The target is a glutaredoxin domain-containing protein from Saprolegniaceae.

Target sequence: MKKCIVLVSNQSFSAENKSNTSSLNALLDAKKIKRVEVDGSAEDMVDRRNTLFGISGVRGSYPQVFLVDEGETTPRFIGLFDAIQHMNEMNDLPTDIIEQNNILTFDAVFAGTSPRLDPP

Starting binder sequence: SPMSAEDRKILRKLLRQLQYLARERQRNGSSPENDEQFRNTAKIIARWIRKNNSREGARALRRALSQAGFDFDFEDLDFDDFDDDDDQ

Predicted structure:
């Protein structure tokens, strides 16, 4: 299964970063996506944070979303919240339009990601 | 005839796809894959505008193309004179 990693900053002073992180978490929870959070403001996460910044090429913007494909160890940068929200909005297009034009959708990109199962 | 609520919703999402591809081009630079996806998405939108005879859609497409700043031949979009001067 794919693994989802979310780079956040719990000590960010940016209202935009905080709002986007909250919105991303609500979206991922609604989709039942299991994920690992990496707090880029935590001192013990500096090496992980810097590796993720190197992969995305983005510094100072949060949240950042990554996937680790099955059998791989290196995360792949998926996007910031605006990209994730956009992919989710594309789910509702007619399937023939999506397939004929190779439109990225949330369901396709996150297919096979570990589900977060709630108890009954 | 006016566009259905469902067709208007699809048009809006396709216009958002164009805007997304334009922002990706600004972020990452031009690529053959991105430029092709942009052109194909614009062609889909133009076909929907023509099918629905939508002046609103034609104006929205023209605005999105102008804002994106893509330098490509819009004659490939093959949409007729839906863009008559009715914004007066």
């Amino acid at each position: 299964m794919k693994k989802c990693i979310v780079l956040v900053s719990n000590q960010s002073f940016s209202a935009e970063n905080k709002s986007n992180t909250s919105s991303l978490n609500a979206l991922l929870d609604a989709k039942k996506i299991k994920r690992v959070e990496v707090d880029g403001s935590a001192e013990d996460m500096v090496d992980r944070r810097n590796t993720l910044f190197g992969i995305s090429g983005v510094r100072g913007s949060y949240p950042q979303v990554f996937l680790v494909d099955e059998g791989e160890t290196t995360p792949r940068f998926i996007g910031l919240f605006d990209a994730i929200q956009h992919m989710n909005e594309m789910n509702d297009l007619p399937t023939d339009i999506i397939e004929q034009n190779n439109i990225l959708t949330f369901d396709a990109v996150f297919a096979g990601t570990s589900p977060r199962l709630d108890p009954p | 005839s006016p566009m259905s609520a469902e067709d208007r919703k699809i048009l809006r999402k396709l216009l958002r796809q164009l805007q997304y591809l334009a922002r990706e081009r600004q972020r990452n630079g031009s690529s053959p894959e991105n430029d092709e996806q942009f052109r194909n998405t614009a062609k889909i939108i133009a076909r929907w505008i023509r099918k629905n005879n939508s002046r609103e859609g034609a104006r929205a497409l023209r605005r999105a193309l102008s804002q994106a700043g893509f330098d490509f031949d819009f004659e490939d979009l093959d949409f007729d004179d839906f863009d008559d001067d009715d914004d007066q």

Every structure here is computed, and every effect comes from comparing predicted interfaces rather than from measurement.

## Step 1: R16->K

We begin in the binder's first helix with R16->K, which ranks about level with the starting design. Arginine forms a salt bridge with the target's E89, and lysine forms the same bridge. Either positive side chain appears to suit this acidic partner, and the starting design remains the current lead.

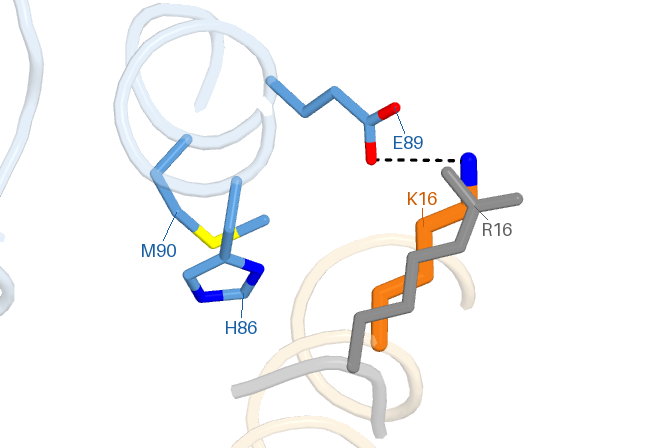
R16->K near the target's H86, E89 and M90, with the old side chain in gray, the new one in orange and target residues in blue. Each close-up shows one of several predicted models, with close polar atoms joined by dashes; the discussion ignores those that don't recur across predictions.

## Step 2: I10->V, L14->W and R16->Y

Together, I10->V, L14->W and R16->Y score far below the current lead. The original residues meet the target's P94, L93 and E89, respectively, but the variant cannot be placed reliably on the target. We have trimmed one side chain, enlarged another and removed a charge, so this step alone cannot tell us which matters.

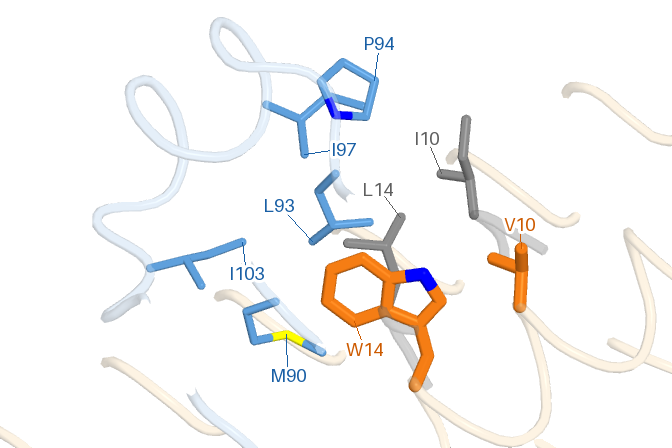
L14->W and I10->V with the target's M90, L93, P94, I97 and I103.

## Step 3: Y20->D

With Y20->D, predicted binding is sharply reduced. The binder's tyrosine lies against A83 and H86 on a target helix, whereas aspartate leaves the binding mode uncertain. A short, charged side chain is probably a poor substitute for the broad surface of a ring.

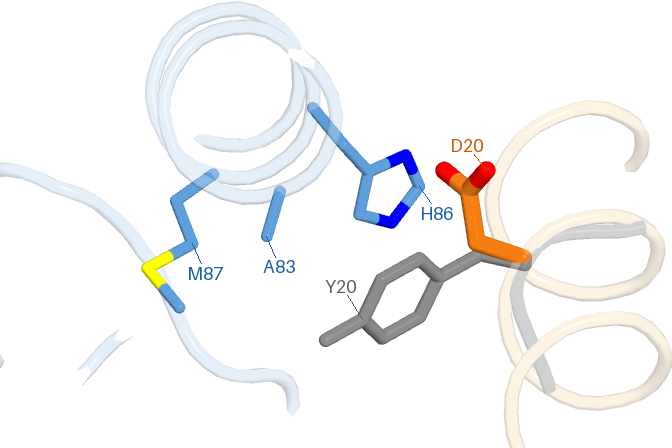
Y20->D, laid onto the earlier design's pose, with the target's A83, H86 and M87.

## Step 4: W48->M

In the binder's second helix, W48->M improves predicted binding. Tryptophan rests on the target's I97, while methionine makes no lasting contact with the target, so the contacts don't explain the gain. Perhaps a slimmer side chain lets the binder settle more comfortably. We carry M48 forward in the current lead.

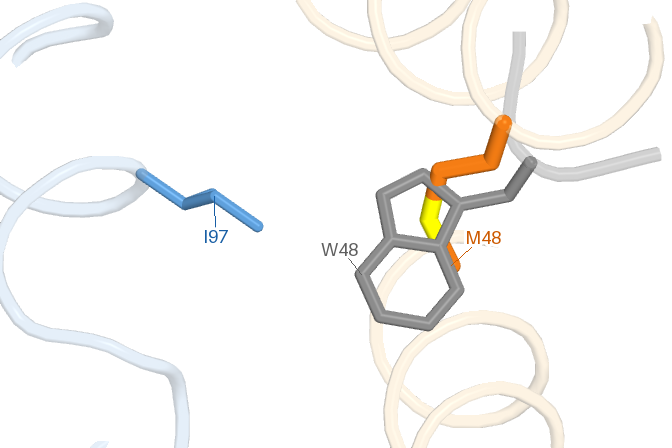
W48->M beside the target's I97.

## Step 5: L14->F

Back in the first helix, L14->F ranks far lower than the current lead. Leucine sits against L93 in a target loop, and with phenylalanine the model finds no dependable arrangement of the complex. Both residues are hydrophobic, which suggests a problem of size or shape.

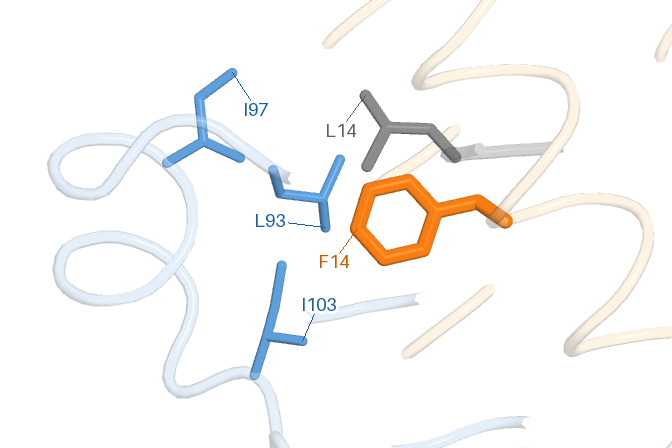
L14->F with the target's L93, I97 and I103.

## Step 6: Q17->M

The replacement Q17->M scores well below the current lead, a large drop. The binder's glutamine hydrogen-bonds to the target's H86 and touches I103. Methionine has similar reach but lacks the polar amide, and the binder's placement becomes uncertain. The hydrogen bond may be what is missing.

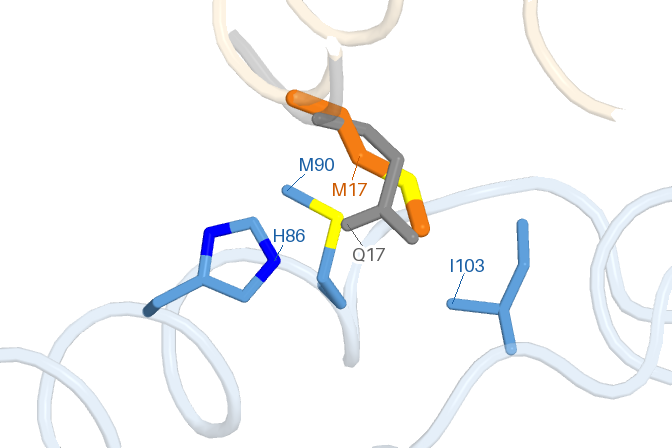
Q17->M with the target's H86, M90 and I103.

## Step 7: L14->Q

Predicted binding is reduced by L14->Q. Where leucine nestles against the target's L93, glutamine only grazes L93, I97, N101 and I103. The binder's Q17 gains contact with the target's M90, evidently without making up the difference. A polar amide seems ill suited to this largely hydrophobic patch.

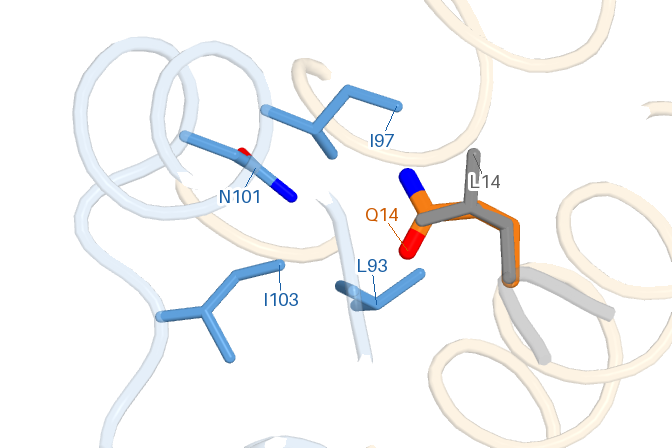
L14->Q with the target's L93, I97, N101 and I103.

## Step 8: Q17->L, Y20->T and E24->M

The combination of Q17->L, Y20->T and E24->M ranks much lower, and no trustworthy complex emerges. It removes both the amide that bonds to the target's H86 and the ring that covers A83 and H86. The binder's E24 has no consistent target contact to lose. That makes positions 17 and 20 the likelier causes, though we cannot separate the effects.

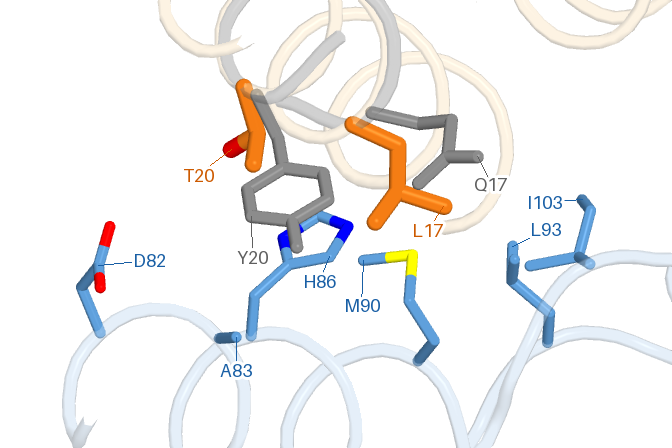
Q17->L and Y20->T, laid onto the earlier design's pose, with the target's D82, A83, H86, M90, L93 and I103.

## Step 9: L14->W

On its own, L14->W greatly reduces predicted binding. Leucine's fit against the target's L93 gives way to an uncertain pose, probably because the double ring is too bulky. This replacement could therefore be enough to account for step 2, although that step used an earlier lead.

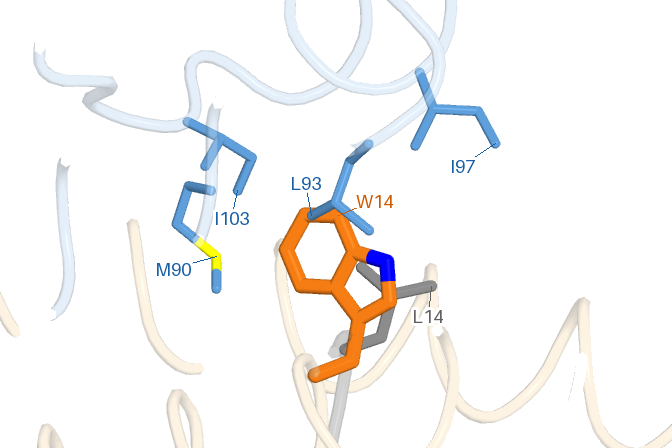
L14->W with the target's M90, L93, I97 and I103.

## Step 10: L14->Y

Next comes L14->Y, which scores far below the current lead. Again we exchange leucine's contact with the target's L93 for a complex the model cannot settle on. Phenylalanine, tryptophan and tyrosine all behave alike here, suggesting that the site has little room for an aromatic ring.

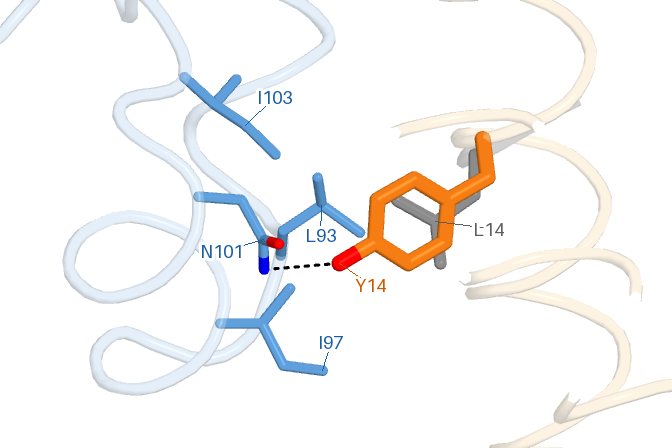
L14->Y with the target's L93, I97, N101 and I103.

## Step 11: I10->V

I10->V leaves predicted binding essentially unchanged. Isoleucine and valine both lean on P94 in the target loop, so the extra carbon appears dispensable. This makes valine an unlikely cause of the drop in step 2. The current lead keeps I10.

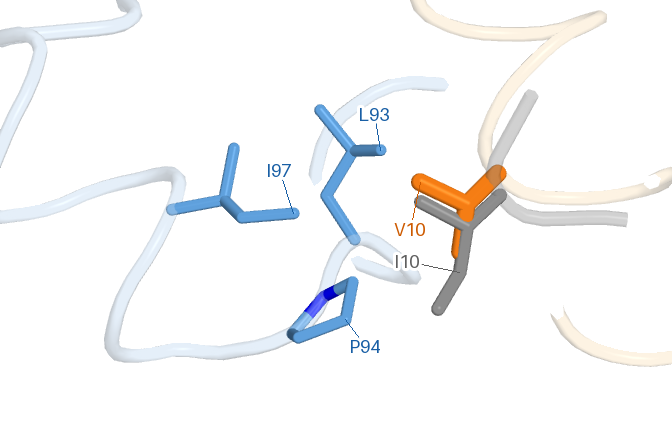
I10->V with the target's L93, P94 and I97.

## Step 12: K13->R

With K13->R, the design ranks about the same. Like lysine, arginine hydrogen-bonds to the backbone of the target's E89, forms a salt bridge with D92 and lies across M90 and L93. It also presses against E89, and the binder's Q17 picks up the target's M90. These additions bring no clear benefit, so lysine stays.

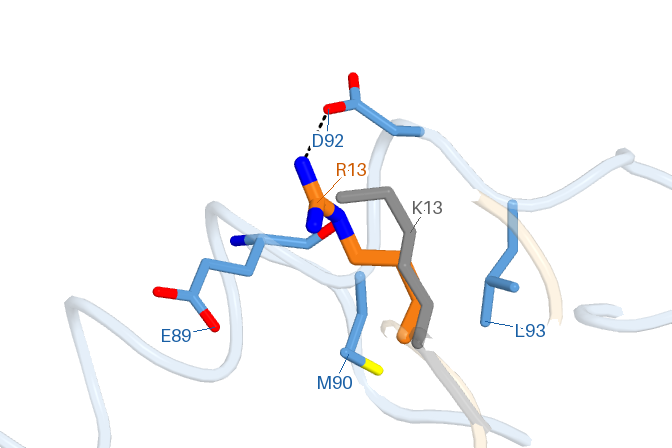
K13->R with the target's E89, M90, D92 and L93.

## Step 13: Y20->I

For Y20->I, the ranking is far lower. Tyrosine covers the target's A83 and H86, but isoleucine yields no reliable docking. Since a hydrophobic residue fares badly here just as aspartate does, charge cannot be the whole story. The flat ring itself probably matters.

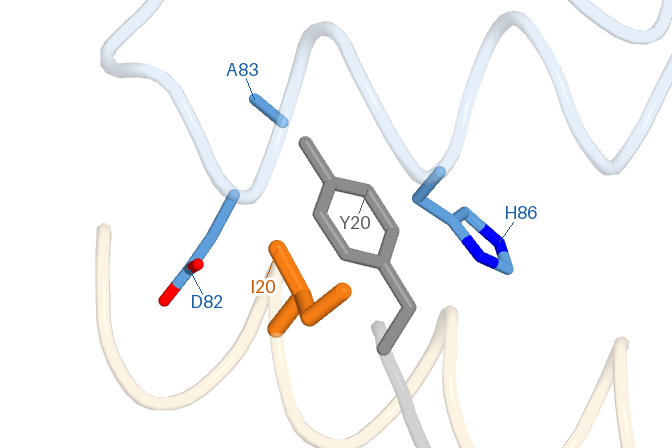
Y20->I with the target's D82, A83 and H86.

## Step 14: Q17->N

Q17->N scores below the current lead. Asparagine keeps the hydrogen bond to the target's H86, but rests on H86 and M90 instead of I103. In the second helix, the binder's N40 gains contact with the target's N101, while the binder's Q37 loses its hydrogen bond to the target's N102 backbone. The shorter amide may shift how the binder sits, so bonding to H86 seems insufficient by itself.

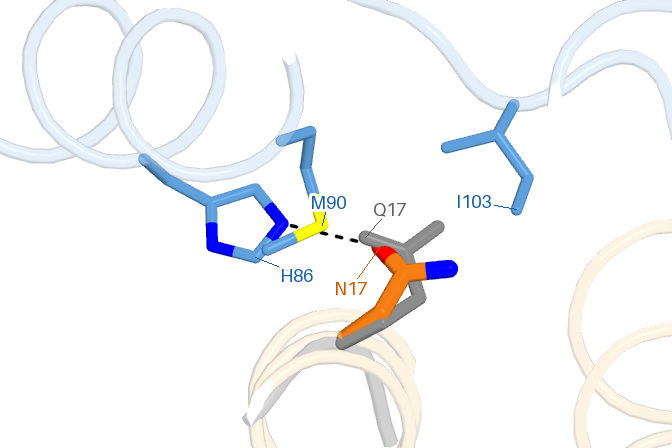
Q17->N with the target's H86, M90 and I103.

## Step 15: R16->K, Q17->H and Y20->F

Made together, R16->K, Q17->H and Y20->F rank higher than the current lead. Lysine forms a salt bridge with the target's E89, which arginine only brushes in that lead. Histidine retains the hydrogen bond to the target's H86 and the contact with I103, and adds packing against H86 and M90. Phenylalanine still covers the target's A83 and H86, without needing a hydroxyl.

Histidine's mix of polar nitrogens and a flat surface is an appealing explanation, but no replacement can take the credit alone. All three go forward.

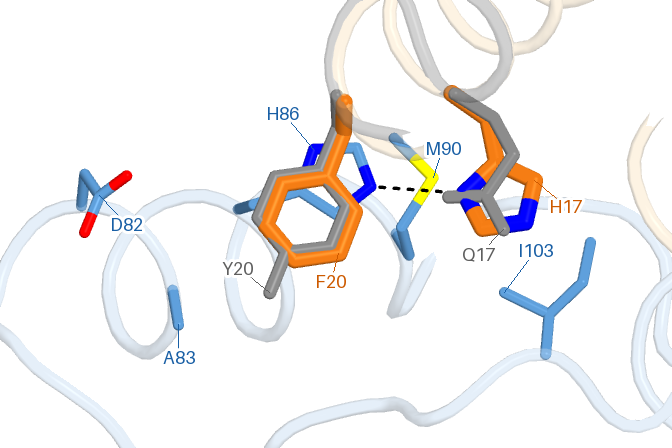
Q17->H and Y20->F with the target's D82, A83, H86, M90 and I103.

## Step 16: K16->S

After K16->S, predicted binding is about the same. The salt bridge to the target's E89 disappears, and serine only skims H86 and E89. So the bridge seems to contribute little, which also makes lysine a less likely source of the preceding gain. The current lead retains K16.

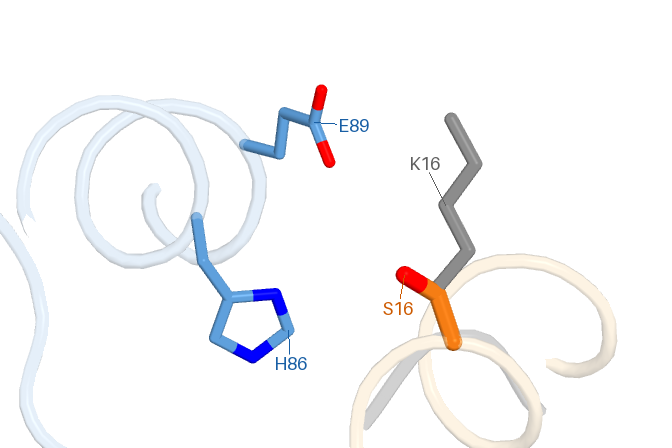
K16->S with the target's H86 and E89.

## Step 17: L14->G, K16->N and R27->M

The variant with L14->G, K16->N and R27->M scores far below the current lead. Glycine loses the contact with the target's L93, and asparagine gives up the E89 bridge for a faint touch on H86. Neither residue at binder position 27 holds a steady target contact in this comparison. Given the tolerance for serine at 16, glycine is the main suspect, since it removes hydrophobic surface and can destabilize a helix. Its effect is not isolated, however.

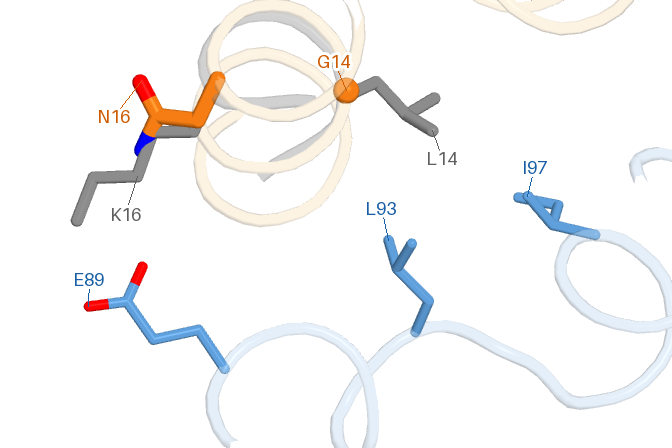
K16->N and L14->G with the target's E89, L93 and I97.

## Step 18: K13->L

Predicted binding is improved with K13->L. Leucine gives up lysine's hydrogen bond to the target's E89 backbone and its salt bridge with D92, and instead fits against E89, M90, D92 and L93. Meanwhile, the binder's K9, a helical turn away, moves against the target's D92 and takes over the bridge. The gain plausibly comes from hydrophobic packing while a neighbour supplies the charge. L13 joins the current lead.

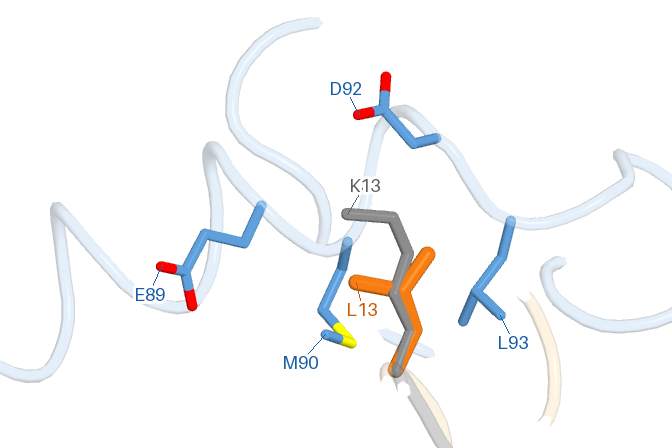
K13->L with the target's E89, M90, D92 and L93.

## Step 19: I10->T, I44->A and F70->V

I10->T, I44->A and F70->V together score on a par with the current lead. Threonine preserves the contact with the target's P94. In the second helix, isoleucine only grazes the target's I97 and N101, and alanine only N101. Binder position 70, in a loop, makes no stable target contact either way. The binder's L14 gains the target's I97, but with no net improvement, these replacements are left behind.

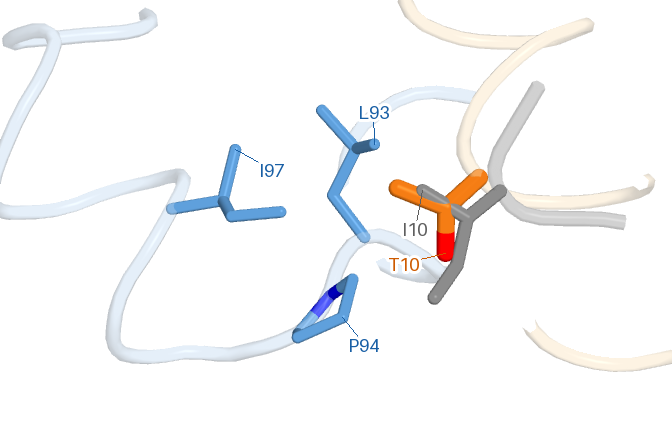
I10->T with the target's L93, P94 and I97.

## What the predictions favor

The best design is the lead from step 18, carrying K13->L, R16->K, Q17->H, Y20->F and W48->M. It ranks far higher than the start, and its interface is predicted with confidence.

Final binder sequence: SPMSAEDRKILRLLLKHLQFLARERQRNGSSPENDEQFRNTAKIIARMIRKNNSREGARALRRALSQAGFDFDFEDLDFDDFDDDDDQ

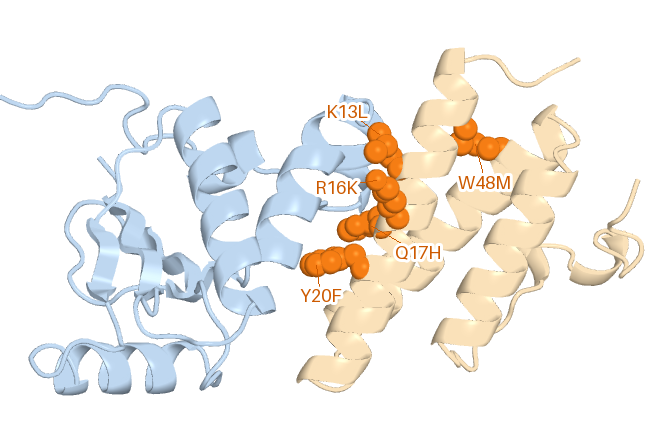
The whole final complex, with the target in pale blue, the binder in pale orange and side chains that differ from the start as orange spheres.

The predictions favor a binder whose first helix carries the interface through positions 13, 14, 17 and 20. Leucine at 13 suits the target's M90 and L93, with the binder's K9 available to pair with the target's D92. Position 14 wants leucine against the target's L93. Position 17 favors a side chain that both hydrogen-bonds to the target's H86 and reaches I103, as histidine and glutamine do. Position 20 wants an aromatic ring over the target's A83 and H86.

The edges appear more forgiving. Binder position 10 accepts smaller branched residues against the target's P94, position 16 can do without its charge, and methionine is preferred to tryptophan at 48. The final model also links the binder's R27 to the target's D82, and the binder's Q37 to the backbone of the target's N101 and N102, though neither is tested alone.

For predicted binding, the things to avoid are aromatic rings, glutamine and probably glycine at 14, methionine or the shorter asparagine at 17, and loss of the ring at 20.